# Substitutions in a minibinder against a bacterial isoleucine patch protein

The target was a bacterial protein of the isoleucine patch superfamily, annotated as a carbonic anhydrase or acetyltransferase. Its site comprised a helical face (E155 to Y169), strand residues including K141, V148 and R149, and loops bearing H89, L103, M106 and L121 to G125.

Target sequence: MYLMPGSNLLPYKGKTPKLAEGVFAASGAQLIGDLEVGRDSSFWFNTVARGDCYYIRIGERSNVQDGTVIHVTNSKHASIIGDDVTIGHGAVIHGCEIGNGCLVGMGAIIMDGAKIGERCLIGAGTLVPPGKSYPPESLIKGTPGKAVRALTDDELKFLKTSVDYYLDYKSHYVPHS

Starting 67-residue minibinder: MTEEEKENKELLEIFIESFKHAAKSFEEAIEEAAGRGEELPEKESYFFLGFLAFDLKDIINTLKKMQ

Folding the sequences together gives this model.
């Protein structure tokens, strides 16, 4: 793993973030407490993942882009993010479950108890209400977020492509050994 | 007003608002890079353009349904 100067890995009440091999954290990233992160996942500039009053789990090859905040609700709502998830700039991920392969658009807000099925595309600026569940391969947009249609093949490819782009981007910052 | 007409109007508003959010995000990314004396990397530009293209297709298709 590689933590850029200016990133912080902070314990909370005896729990320290557990980061697997290949994890990258950019400057300004704040990784706190009961946080577990799978292989090759990344936290970009000025992100916050704060597992203080409950836990955060993030799978493999997922990227958390600039300015995104991941938090939880004490003893009620953990944040659980799967493998191959892209979370765009400035999102708020709060006490929810995000299935594998999803793309969360920039500025989206996903609230407590929401459950997003696998390979969904959440549009930029979407507000996902508390407790709302969405089937796999849905296009989710609006305020409040609605499953407006199934994803097209091009959109499903775009979900995978976004993961590949961010794995490539982090290679510029991670020293080879 | 029919349920179909109401639904299409609602979808159109959703897709237009989504397009506005994606366009604003792209604009902010360009401005941030410019503030560093840089241009947005090509792959990052394609990422933003993908969002815009999907929204534009949905807007056009919804407009066609409303005619």

All structures and binding effects were computed, and none was measured. Substitutions refer to the binder, and each mutant was compared with its parent, the best design up to that point.

## 1. F15H

F15, in binder helix 1, packed against target K141 and V148. The predicted effect of F15H on binding was positive, and the mutant became the parent. H15 lost V148 but stayed against K141 and hydrogen-bonded to it. Unlike a phenyl ring, imidazole can accept a hydrogen bond from lysine, which probably explained the gain.

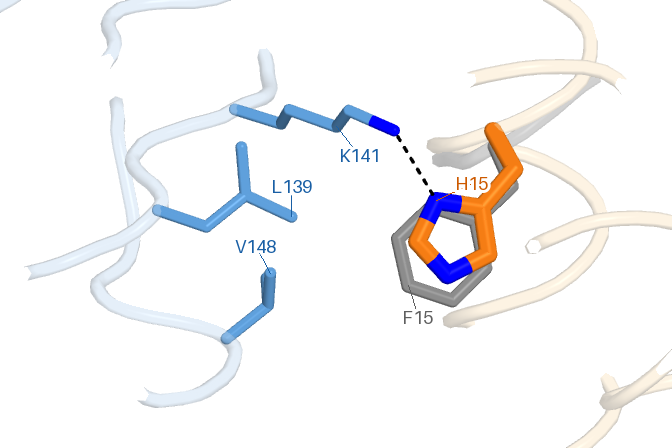
F15H with target L139, K141 and V148, showing the old side chain in gray, the new one in orange and target residues in blue. Here and below, any dashes link polar atoms that lie close in one sampled model; the text counts only contacts that most of the models share.

## 2. F48H/F51E

In helix 2, F48 touched target H89 and M106, while F51 lay against L103, G105, M106, L121 and F158. All told, the F48H/F51E mutant was predicted to bind far more weakly. H48 kept only M106, and E51 only F158. Placing a carboxylate in a hydrophobic patch was the likeliest cost, although the substitutions were not separated.

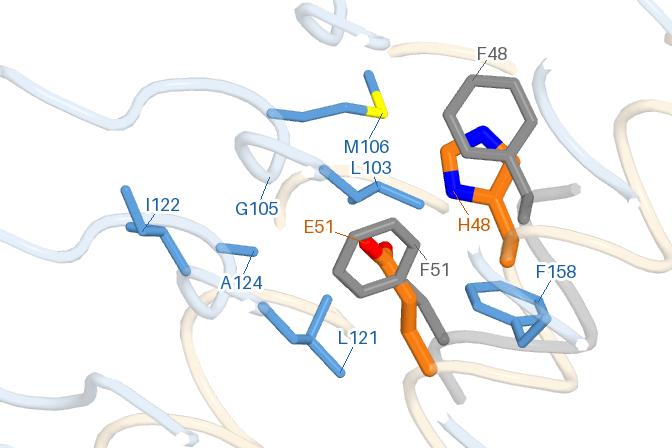
F48H/F51E with target L103, M106, L121 and F158.

## 3. S18Q/Y46F

S18 in helix 1 rested on target K141, and Y46 in helix 2 on Y165. The pair was predicted to be strongly unfavorable for binding. Q18 hydrogen-bonded to target T126 and the A124 backbone, whereas F46 had no stable contact. The longer glutamine may have shifted the binder despite its new bonds, since F47 also lost target Q65 and M106.

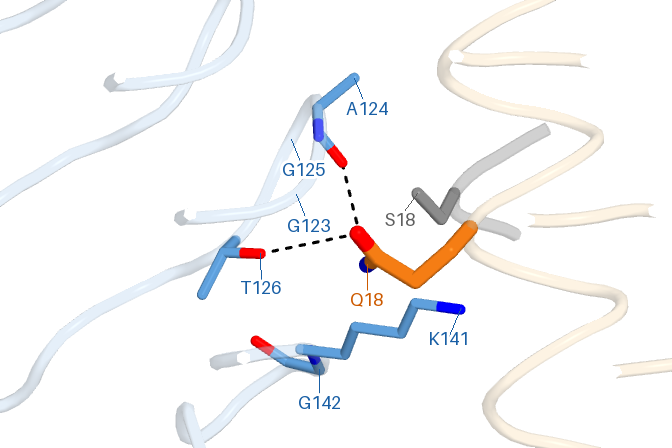
S18Q with target G123, A124, T126 and K141.

## 4. Y46F/F47L

Y46 touched target Y165, and its neighbor F47 contacted Q65, T86, L103, M106, S162 and Y166. Y46F/F47L was expected to leave the complex about as stable, and the parent was retained. F46 kept Y165, while L47 settled against target F158, S162, Y165 and Y166. The tyrosine hydroxyl thus seemed dispensable, pointing to S18Q as the previous mutant's liability.

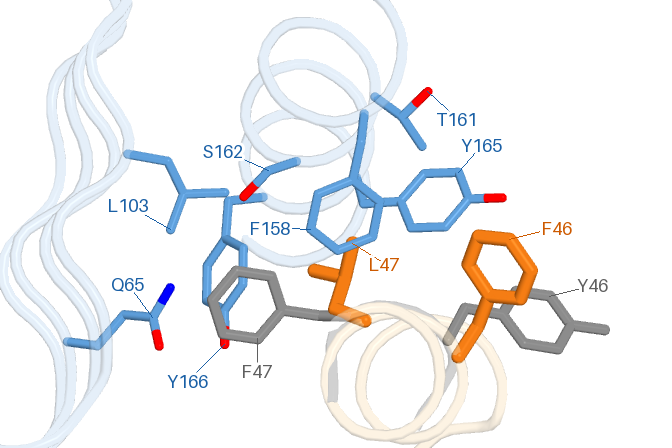
Y46F/F47L with target F158, S162, Y165 and Y166.

## 5. K43Y/F54W

In helix 2, K43 packed against target Y165 and formed a salt bridge with D168; F54 touched D154, E155 and F158. The modelled effect on binding was negative. Y43 contacted Y165 and Y169 but lost the salt bridge. W54 reached L121, while binder F51 lost target F158. Either the missing charge or crowding by tryptophan could have been responsible.

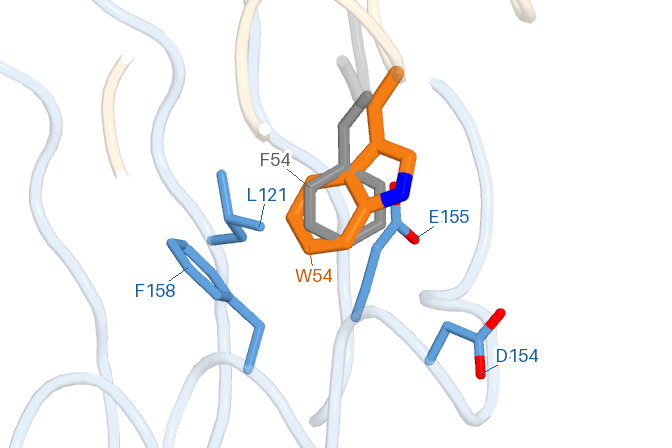
F54W with target L121, D154, E155 and F158.

## 6. E32R/F54I

E32 in helix 1 sat near the like-charged target D66, and F54 lay against D154, E155 and F158. Overall, this mutant was predicted to bind more strongly, and it became the parent. R32 only grazed target H89, I54 kept E155 and F158, and binder D58 no longer lay close to E155. Reduced repulsion and a more compact side chain at 54 were both plausible causes.

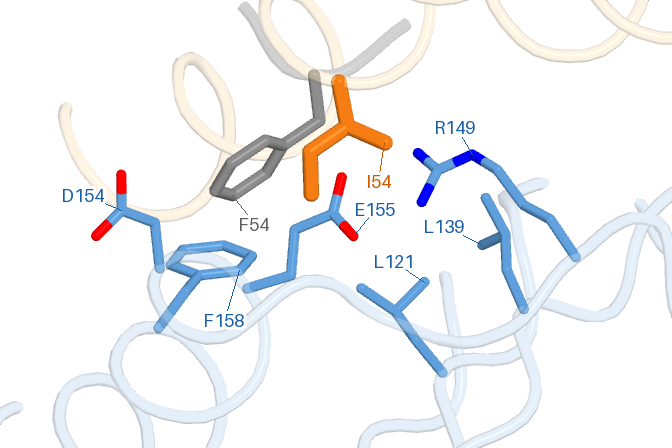
F54I with target D154, E155 and F158.

## 7. H21F

H21 in helix 1 covered target A124 and G125. H21F was computed to be roughly neutral for binding and was not kept. F21 additionally reached M106 and G107, but binder S18 lost target K141 and binder E44 lost its hydrogen bond to H89. These changes may have cancelled out.

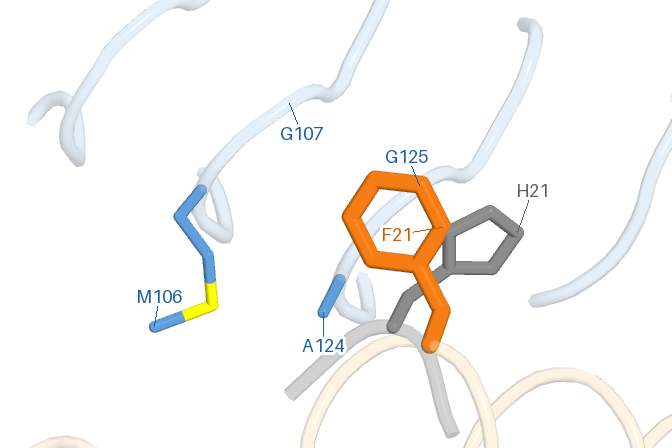
H21F with target M106, G107, A124 and G125.

## 8. F47I/F48H

F47 touched target Q65, T86, G88, L103, M106 and S162, and F48 touched H89 and M106. F47I/F48H was expected to strengthen the complex and became the parent. I47 packed against F158, S162 and Y165, H48 kept M106, and binder Y46 gained target F158 and T161. Closer seating on the target helix may have helped, though neither substitution could be credited alone. Tolerance of H48 here further implicated F51E in mutant 2.

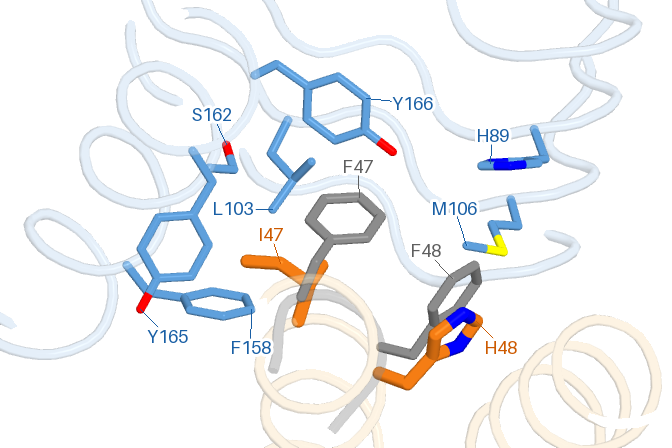
F47I/F48H with target H89, M106, F158, S162 and Y165.

## 9. I14W

I14 in helix 1 packed against target K141. The predicted effect of I14W on binding was strongly negative. W14 left K141 for G142, K146 and V148, and binder H15 lost its contact with V148, which it had acquired in mutant 6. The bulky indole probably disturbed packing along this strand.

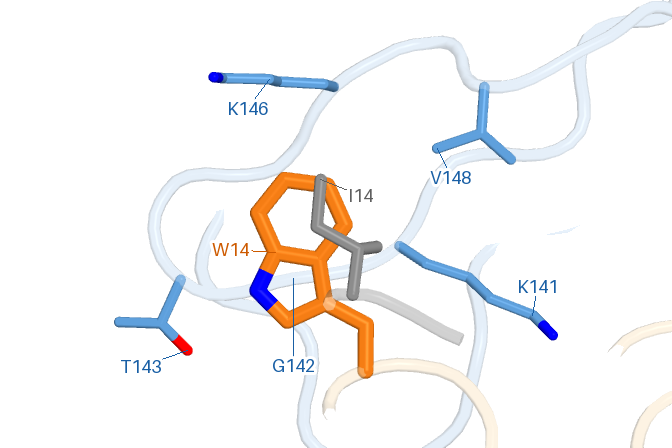
I14W with target K141, G142, K146 and V148.

## 10. E10P/I14H

E10 in helix 1 only brushed target K146, while I14 lay on K141. Taken together, the substitutions gave far weaker predicted binding. P10 made no lasting contact, and H14 merely skimmed G142, T143 and K146. Proline may have distorted the helix, but both replacements of I14 gave up K141, suggesting that this packing mattered.

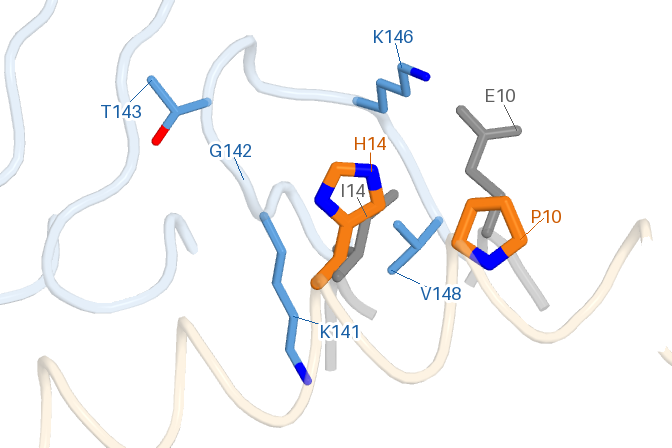
E10P/I14H with target K141, G142, T143 and K146.

## 11. R32F/D58N

R32 lightly touched target H89, and D58 in helix 2 formed salt bridges with K141 and R149. The pair was predicted to be highly unfavorable for binding. The mutant could not be placed reliably on the target, so its contacts were unknown. Neutral asparagine cannot form salt bridges, a plausible cause, though R32F may have contributed.

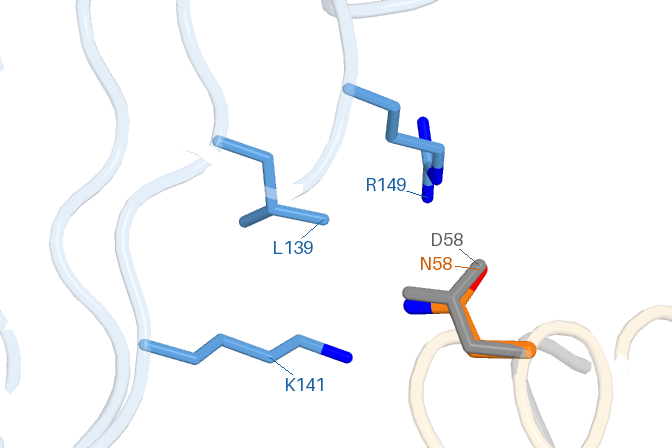
D58N, laid onto the parent's pose, with target L139, K141 and R149.

## 12. S25A

S25 in helix 1 rested against target M106. S25A was expected to leave binding essentially unchanged and was not carried forward. A25 made the same contact, suggesting that the hydroxyl added little.

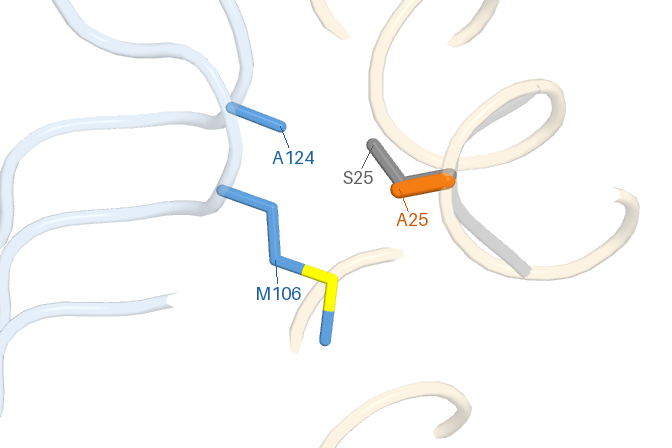
S25A with target M106 and A124.

## 13. D58S

D58 paired with the positive charges of target K141 and R149. The computed effect of D58S on binding was strongly negative. S58 hydrogen-bonded to R149, and binder I54 gained target L139, but the salt bridges were gone. This single substitution supported a need for negative charge at 58, consistent with mutant 11.

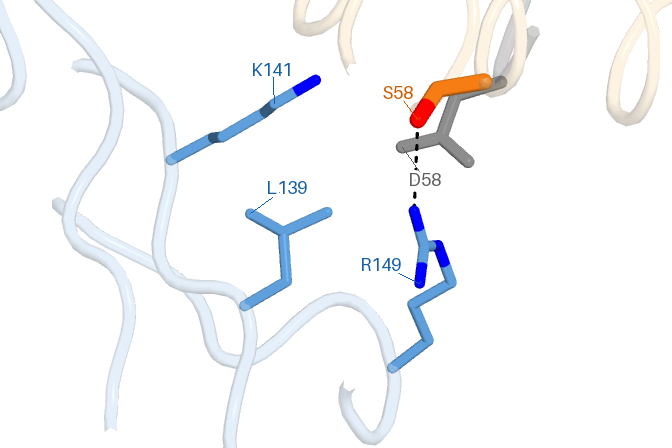
D58S with target L139, K141 and R149.

## 14. K43L/I47V

K43 lay along target Y165 and Y169 and paired with D168, while I47 packed against F158, S162 and Y165. All told, the mutant was predicted to bind more weakly. L43 kept both tyrosines without the salt bridge, and the shorter V47 only grazed F158 and S162. Lost charge pairing and looser packing could each have contributed.

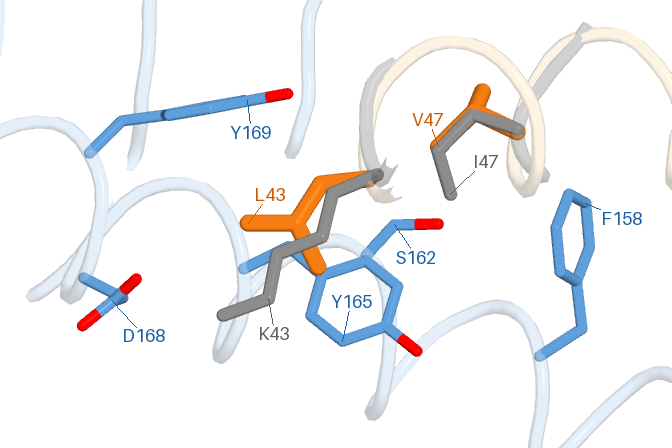
K43L/I47V with target F158, S162, Y165, D168 and Y169.

## 15. A22V/K43Q

A22 in helix 1 made marginal contact with target A124, and K43 engaged Y165, Y169 and D168. The pair was predicted to be very unfavorable for binding. V22 still scarcely touched A124; Q43 kept the tyrosines but not the salt bridge, and binder I47 lost target Y165. Every replacement of K43 had removed its charge and lowered predicted binding, though always alongside another substitution. Valine's low helix propensity may have added to this loss.

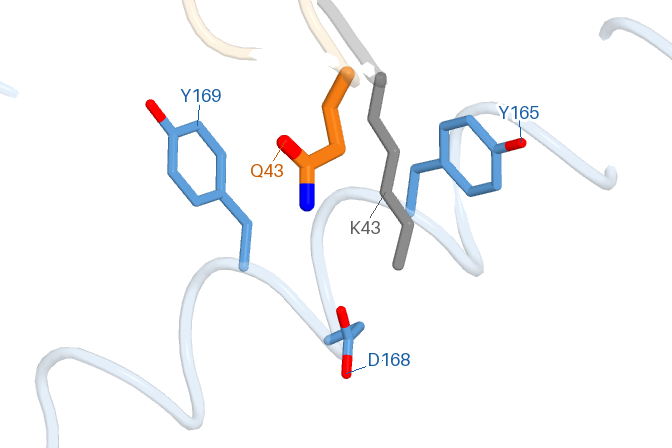
K43Q with target Y165, D168 and Y169.

## Final design and target preferences

The best design was mutant 8, carrying F15H/E32R/F47I/F48H/F54I. Its interface was modelled with confidence, and its predicted binding was far better than that of the starting design.

Final sequence: MTEEEKENKELLEIHIESFKHAAKSFEEAIERAAGRGEELPEKESYIHLGFLAIDLKDIINTLKKMQ

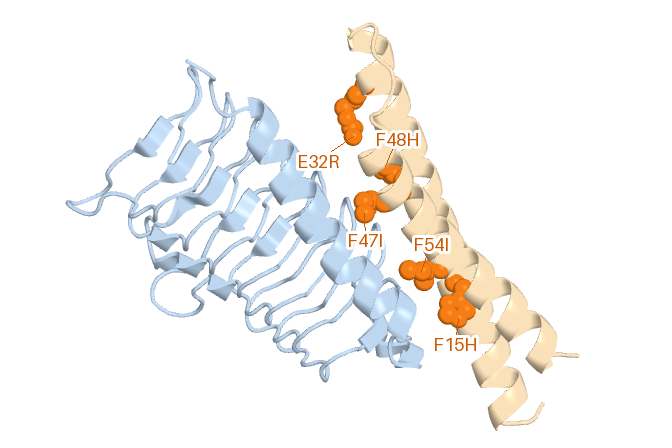
The final complex, with the target in pale blue, the binder in pale orange and side chains that differ from the start as orange spheres.

The predictions favored a hydrophobic center flanked by complementary charges. At the center, binder F51 covered target L103, L121 and F158, while Y46, I47 and I54 packed along the target helix. On one flank, target K141 received a hydrogen bond partner in binder H15, nonpolar packing from I14, and salt bridges from D55 and D58, the latter also engaging R149. On the other, binder K43 appeared to need its positive charge for target D168. Binder positions 21 and 25 tolerated phenylalanine and alanine, respectively.

The predictions most clearly disfavored removing the charge at binder position 58 or placing tryptophan at 14. Paired substitutions also argued against a carboxylate at 51, glutamine at 18, a neutral residue at 43 and, more tentatively, tryptophan at 54, valine at 22 or 47, and proline within helix 1.